Biochemist: How does a small protein grip a surface crowded with acidic side chains, mixed with basic ones and a few nonpolar patches? Burying any of those charges costs hydration. The target is a cytochrome c domain-containing protein from Azonexaceae.

Target sequence: MAEIDKRFLAALALLITSSSHAAEPIPAASVVRFNTVCANCHEGECSGRLSFHTGAKEARGHMQRYLGSITDSEALNLFGLLRHTKEECAHYPLASPLRIDHQLGTSELAAWRNSREGGYFIPLGALGKGEYLLRLDFSAAGNGKMKLTDDRFEPLFEENLCTQQNALEFRFKAEGGPHFLTIKAPVVVDRLLLKAAPQP

Starting minibinder: MSFDEASIKYRLRAELFRIAARIAARGEKSAEREIRFEGHLFRVSLYEDENGVISVSARSVDNPDLVVPFLYR

A model of the two together, with the target as the first chain:
């Protein structure tokens, strides 16, 4: 009892202190940027117990080669997202404004678009177990890739996007939990709609 | 086998390696998933044997000749 309590209190104090000095929520824009650019190499890289012996400062040069000039704050955000991926083996939490049978238009989707490098990373929210239909309408189509995962990086679909497609619809089975849609293509999405699929 | 078929097997295998690595990192002994990949529906099974080797198999539902087996670890 007492030994465990002392170890727990010491660990808790260290976590609280660290949180006080660096514990700002990571902005959604940084999460979108991480998952549309950094995840090209680091997606679901769940190394688990790897300790970082280098900090965000040492990794800055690496980040700038892929992103160009970045602020210290952004470098810390992106490094923190990589750490989160490795330590939690899960996507960083994002709230979703999407509801079943509701749609997101261009203005709502802009929050999930990487305006500099292109692409989207869209939180679909927690989905109950079941089948769903995902519909996308594009105002500008383009070649690339689209991927749907749960919050543990496990893919439900990965599909190619082509310039001839102005609208797409995908049926998928969800097993529960938060889901995320990643679009790596020079597209502009006008509408995203998520519906529960009729049972067969 | 067409060149398109060989290419999809290579790209799916890369995804399966990442899935297996996550399964191993989580300490899970098995997983079964359906994954729609580049227009094909795959059933994916992963199973860790007593020697720590993970057997991985992905089979297309619609094309039984499209199979991606390998061993992880």
């Amino acid at each position: 009892m007492a030994e465990i309590d002392k170890r727990f209190l010491a660990a808790l104090a260290l976590l609280i202190t660290s949180s006080s000095h660096a514990a700002e929520p990571i902005p959604a824009a940084s999460v979108v940027r991480f998952n549309t650019v950094c995840a090209n190499c680091h997606e679901g890289e769940c190394s688990g117990r790897l300790s970082f012996h280098t900090g965000a400062k040492e990794a800055r040069g690496h980040m700038q080669r892929y992103l160009g000039s970045i602020t210290d704050s952004e470098a810390l955000n992106l490094f923190g997202l990589l750490r989160h991926t490795k330590e939690e083996c899960a996507h960083y939490p994002l709230a979703s404004p999407l509801r079943i049978d509701h749609q997101l238009g261009t203005s709502e989707l802009a929050a999930w678009r990487n305006s500099r490098e292109g692409g989207y990373f869209i939180p679909l929210g927690a989905l109950g177990k079941g089948e769903y239909l995902l519909r996308l309408d594009f105002s500008a189509a383009g070649n690339g890739k689209m991927k749907l995962t749960d919050d543990r990086f496990e893919p439900l679909f990965e599909e190619n996007l082509c310039t001839q497609q102005n609208a797409l619809e995908f049926r998928f089975k969800a097993e529960g939990g938060p889901h995320f849609l990643t679009i790596k293509a020079p597209v502009v999405v006008d509408r995203l709609l998520l519906k529960a699929a009729p049972q067969p | 086998m067409s060149f398109d078929e060989a290419s999809i097997k290579y790209r799916l295998r890369a995804e399966l390696f990442r899935i297996a690595a996550r399964i191993a990192a989580r300490g899970e002994k098995s997983a079964e998933r359906e994954i729609r990949f580049e227009g094909h529906l795959f059933r994916v099974s992963l199973y860790e044997d007593e020697n720590g080797v993970i057997s991985v198999s992905a089979r297309s539902v619609d094309n039984p000749d499209l199979v991606v087996p390998f061993l992880y670890r």

Structural biologist: The binder's first helix lies against target loops around C46, C89 and P155, while its first strand pairs with the target strand at L156 and E158. Every structure and change in binding here is a prediction, not a measurement. Each design is compared with the template, the best design so far.

Biochemist: What does the replacement R26D do?

Structural biologist: It is predicted to be very harmful. In the first helix, R26 contacts target C89 and R152, hydrogen-bonds to the R152 backbone and forms a salt bridge with E154. The variant has no reliable placement on the target. Aspartate removes a like charge near R152, but is probably too short for those contacts and may repel E154. The template stays.

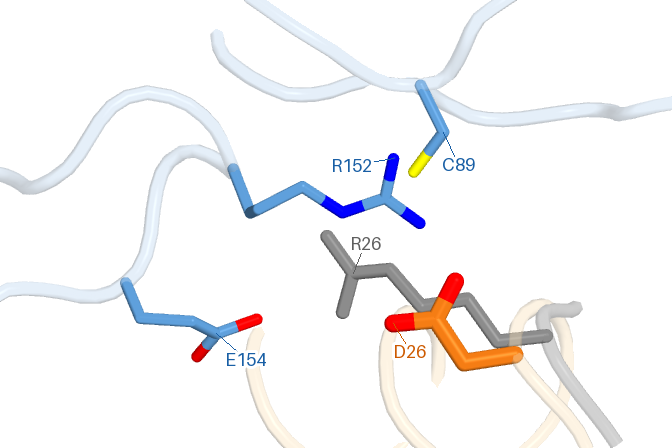
R26D overlaid on the earlier pose near C89, R152 and E154, with the old side chain gray, the new one orange and target residues blue. Only one of the repeated predictions is pictured each time, with dashes for its possible hydrogen bonds; the text counts only contacts that most of the models share.

Biochemist: And R18E+R36Q?

Structural biologist: This pair is also predicted to be strongly harmful, and is dropped. Helix residue R18 only grazes target E43. Strand residue R36 makes backbone hydrogen bonds with L156 and E158 and lies against F157 and E159. The new binding mode is uncertain. Losing positive charge beside an acidic surface could matter, but neither replacement can be singled out.

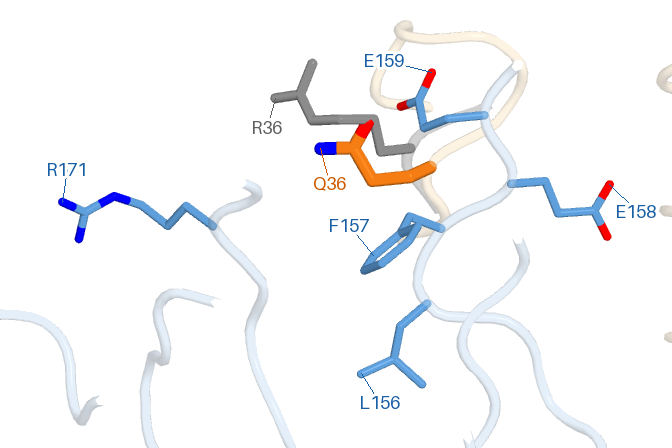
R36Q overlaid on the earlier pose, with target L156, F157, E158, E159 and R171.

Biochemist: What about I19M, in the first helix?

Structural biologist: That is predicted to be very helpful, and it becomes the template. Both side chains rest on target P155, while binder R22 loses its contact with G44, so the contacts alone don't explain the gain. Flexible, unbranched methionine may fit the proline ring better.

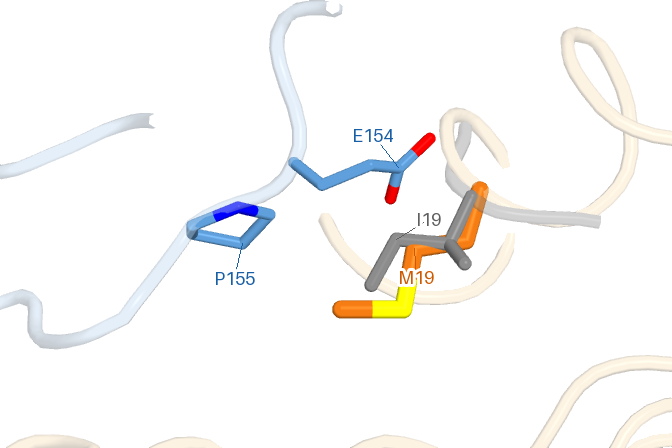
I19M beside target E154 and P155.

Biochemist: How does E15D+I35V fare?

Structural biologist: The prediction is very harmful, so the template stands. On the helix, E15 forms a salt bridge with target K147 and touches P155, though it sits near the like charge of E158. On the strand, I35 also touches P155. The variant finds no dependable pose. Shortening both could loosen the fit around that proline, but this design cannot divide the blame.

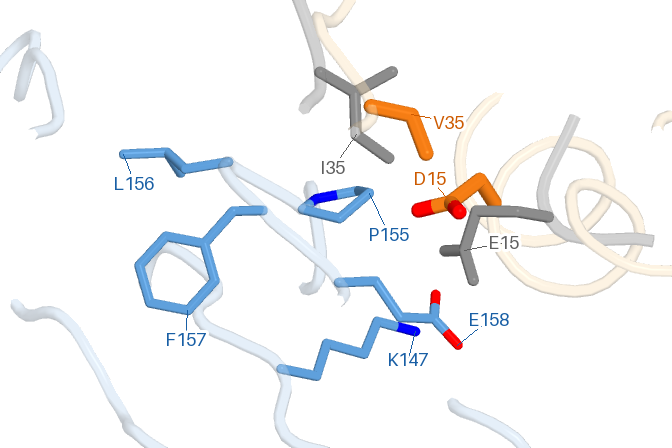
E15D+I35V overlaid on the earlier pose, with target K147, P155, L156, F157 and E158.

Biochemist: What happens with F37H?

Structural biologist: It is predicted to be severely harmful and is discarded. F37, in the first strand, lies against target E158, whereas the histidine design cannot be placed with confidence. A smaller, more polar ring may cover the glutamate's carbon chain less well, or support the binder's own strand poorly.

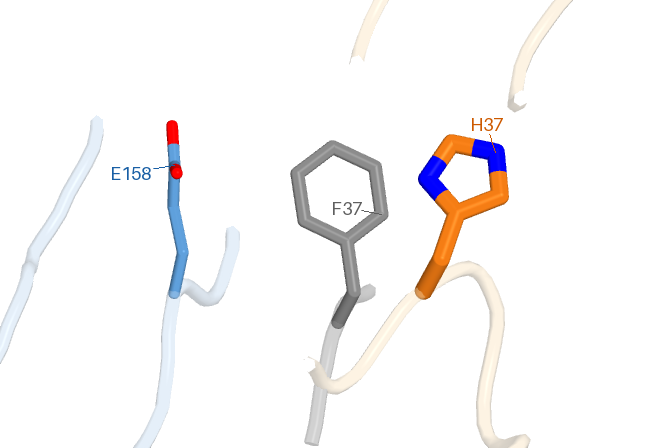
F37H overlaid on the earlier pose beside target E158.

Biochemist: And E15L+A31L?

Structural biologist: Together they are predicted to be helpful, and both enter the template. L15 gives up the K147 salt bridge but lies against target P155 and E158 without the charge conflict. In the first strand, A31 has no steady target contact, while L31 reaches E154.

Elsewhere, binder R22 regains G44, E28 pairs with R152, and R33 switches its salt bridge from E154 to D150. Binder R11 and R18 no longer sit close to target K145 and K147. Better nonpolar contact and less repulsion plausibly contribute, but neither leucine can take the credit alone.

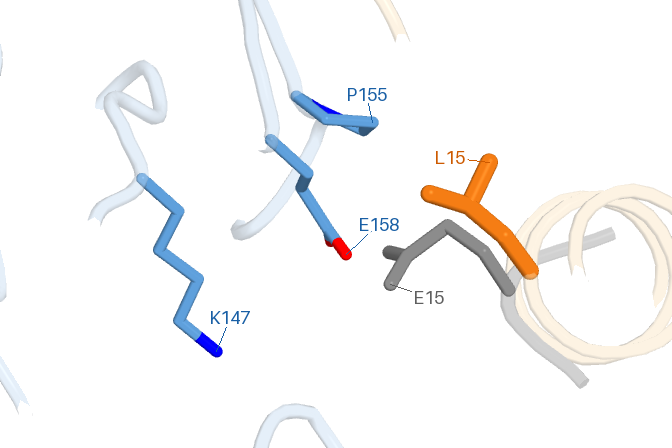
E15L with target K147, P155 and E158.

Biochemist: What does A25H bring?

Structural biologist: It is predicted to be harmless, with no real gain. A25, on the first helix, just brushes target C46 and S47. Histidine makes fuller contact with C46 and reaches C89, while binder R33 loses touch with E175. There seems to be room for a ring, but the template keeps alanine.

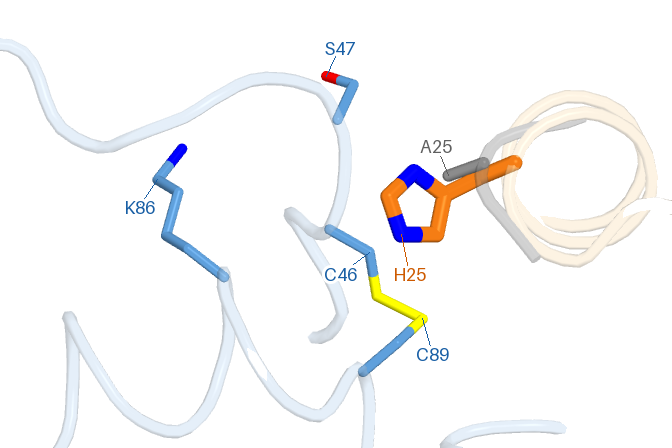
A25H near target C46, S47, K86 and C89.

Biochemist: What about I35P?

Structural biologist: Proline there is predicted to be very harmful, and is not kept. Where isoleucine sits against target P155, proline only skims P155 and L156, and the binder shifts. Binder R11 gains a salt bridge with E158 but approaches K145, while L15 loses E158, M19 loses P155 and R22 loses G44. Proline lacks an amide hydrogen and restricts the backbone, so it probably distorts the pairing strand.

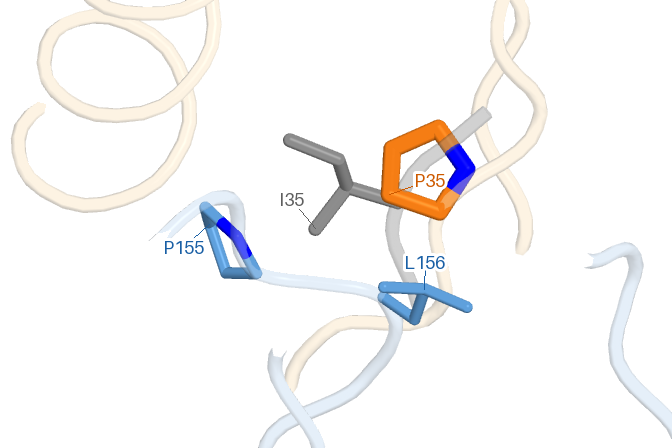
I35P beside target P155 and L156.

Biochemist: And V67Y, in the fourth strand?

Structural biologist: The prediction is neutral. Neither valine nor tyrosine makes steady contact with the target, so the larger ring apparently has nothing to work with. The template retains V67.

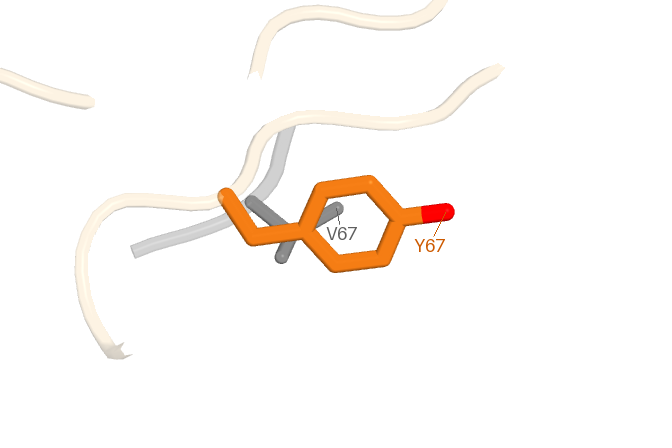
V67Y, with no target residue close enough to be drawn.

Biochemist: How does R22K+R36A do?

Structural biologist: This design is predicted to be harmful and is set aside. From the helix, R22 spans target G44, C46, C89, F153 and E154, forming a salt bridge with the last. Lysine keeps C46, F153 and E154 but loses the others and the bridge. A36 preserves the backbone hydrogen bonds and the F157 contact, but not E159. Binder R33 also loses E175. Arginine's reach and broad charged tip may matter at either position, though the effects cannot be separated.

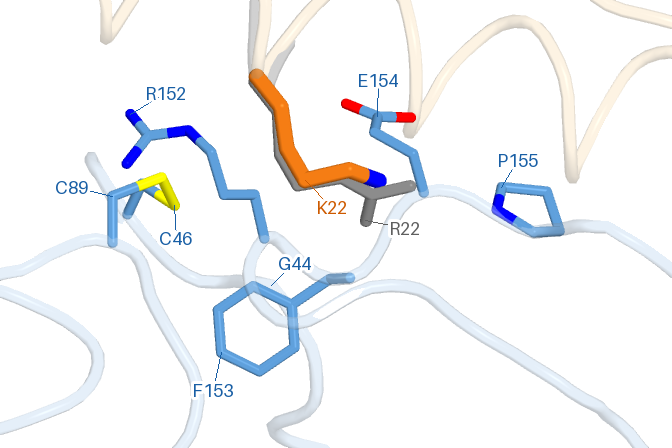
R22K with target G44, C46, C89, R152, F153, E154 and P155.

Biochemist: What follows from E28T?

Structural biologist: It is predicted to be harmless. Loop residue E28 forms a salt bridge with target R152, whereas threonine makes no lasting contact. The bridge seems to be worth little, perhaps because water competes for both charges. With nothing gained, E28 stays.

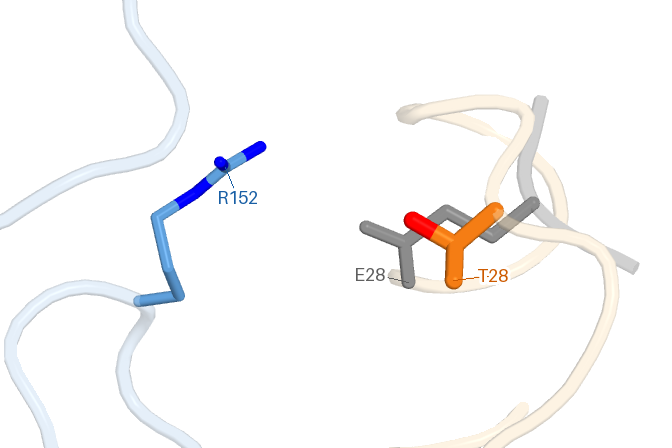
E28T near target R152.

Biochemist: And I35V by itself?

Structural biologist: Alone, it is predicted to be neutral, and the template keeps isoleucine. Valine still meets target P155, although binder R33 loses E175. Both side chains are branched and suit a strand. This points to E15D, or the combination, as the trouble in E15D+I35V, with the caution that the template has since changed.

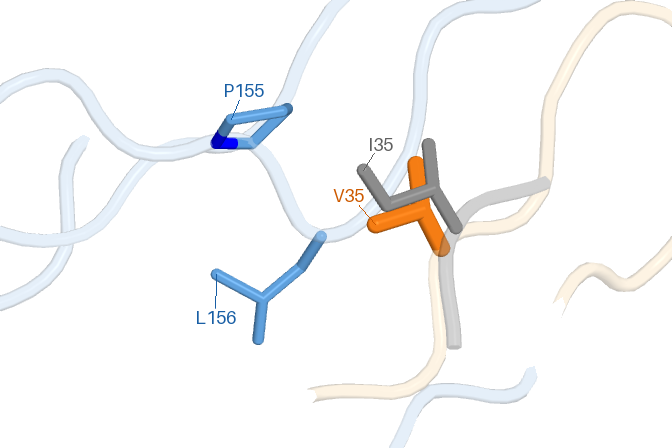
I35V beside target P155 and L156.

Biochemist: What about I23L, in the first helix?

Structural biologist: That replacement is predicted to be harmless, but is not adopted. Neither side chain steadily touches the target. Binder R33 loses its hydrogen bond to the P155 backbone and its E175 contact, which suggests those are dispensable.

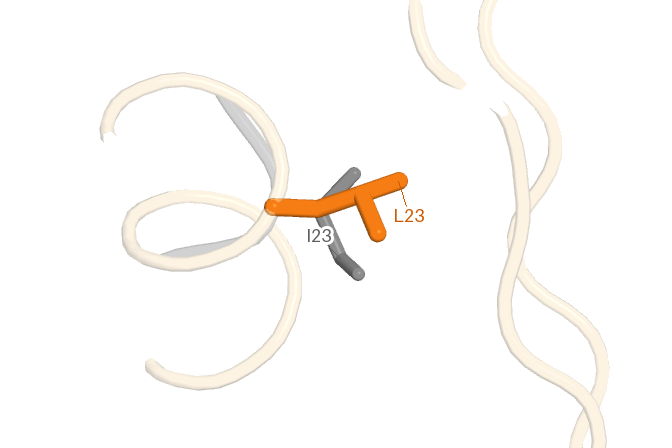
I23L, with no target residue within drawing range.

Biochemist: How does I54V compare?

Structural biologist: Again the prediction is neutral. This third-strand position has no steady target contact before or after, and the binder appears to tolerate the smaller side chain. I54 remains.

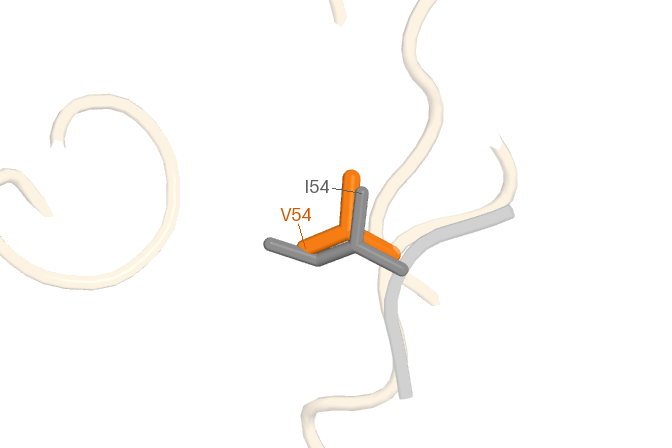
I54V, with no target residue near enough to show.

Biochemist: And A25H+I35V together?

Structural biologist: The combination is predicted to be harmless, like each part alone. V35 holds the contact with target P155. H25 now hydrogen-bonds to the C46 backbone and lies against C46, S47 and C89, far more than alanine manages. The extra contact brings no predicted benefit, possibly because dehydrating histidine offsets it. The template is unchanged.

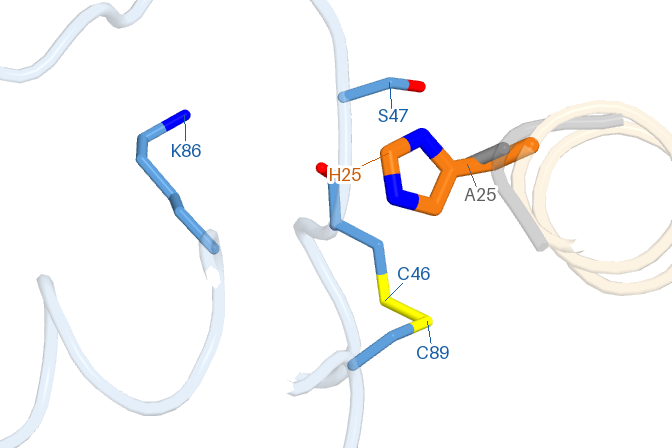
A25H, from A25H+I35V, near target C46, S47, K86 and C89.

Biochemist: Which design comes out best overall?

Structural biologist: The one carrying E15L+I19M+A31L. It is predicted to bind far better than the starting design, with a confidently modelled interface.

Final sequence: MSFDEASIKYRLRALLFRMAARIAARGEKSLEREIRFEGHLFRVSLYEDENGVISVSARSVDNPDLVVPFLYR

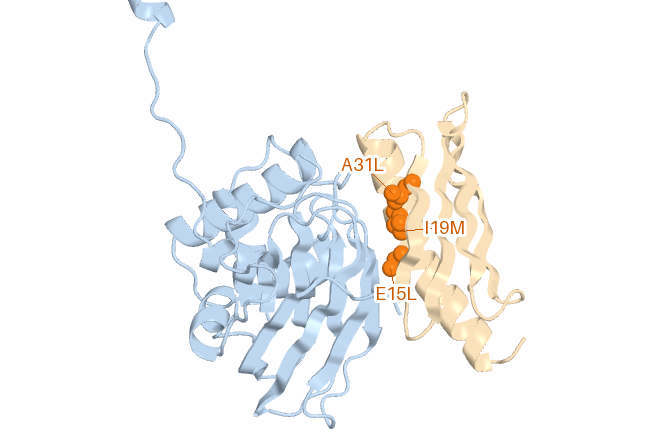
The final complex, with the target pale blue, the binder pale orange and the side chains of E15L, I19M and A31L as orange spheres.

Biochemist: So what does this target want from a binder?

Structural biologist: The predictions favor nonpolar side chains around target P155: methionine at binder position 19, isoleucine or valine at 35, and leucine at 15, supported only jointly with leucine at 31 against E154. They favor arginines at 22 and 26, reaching across the target loops and pairing with E154, although R22 is only replaced in a pair.

They also favor an intact strand edge, with binder residues 36, 38 and 39 making backbone hydrogen bonds along target L156 to E159. Phenylalanine suits 37, and arginine is the safer choice at 36. Binder R33 and E34 add salt bridges to D150 and K173, of untested value.

The replacements tried at 23, 25, 28, 54 and 67 make little predicted difference, so adding a contact or losing a salt bridge need not matter. The predictions argue against aspartate at 26, proline at 35 and histidine at 37, and, less directly, against aspartate at 15 or stripping arginines from this largely acidic interface.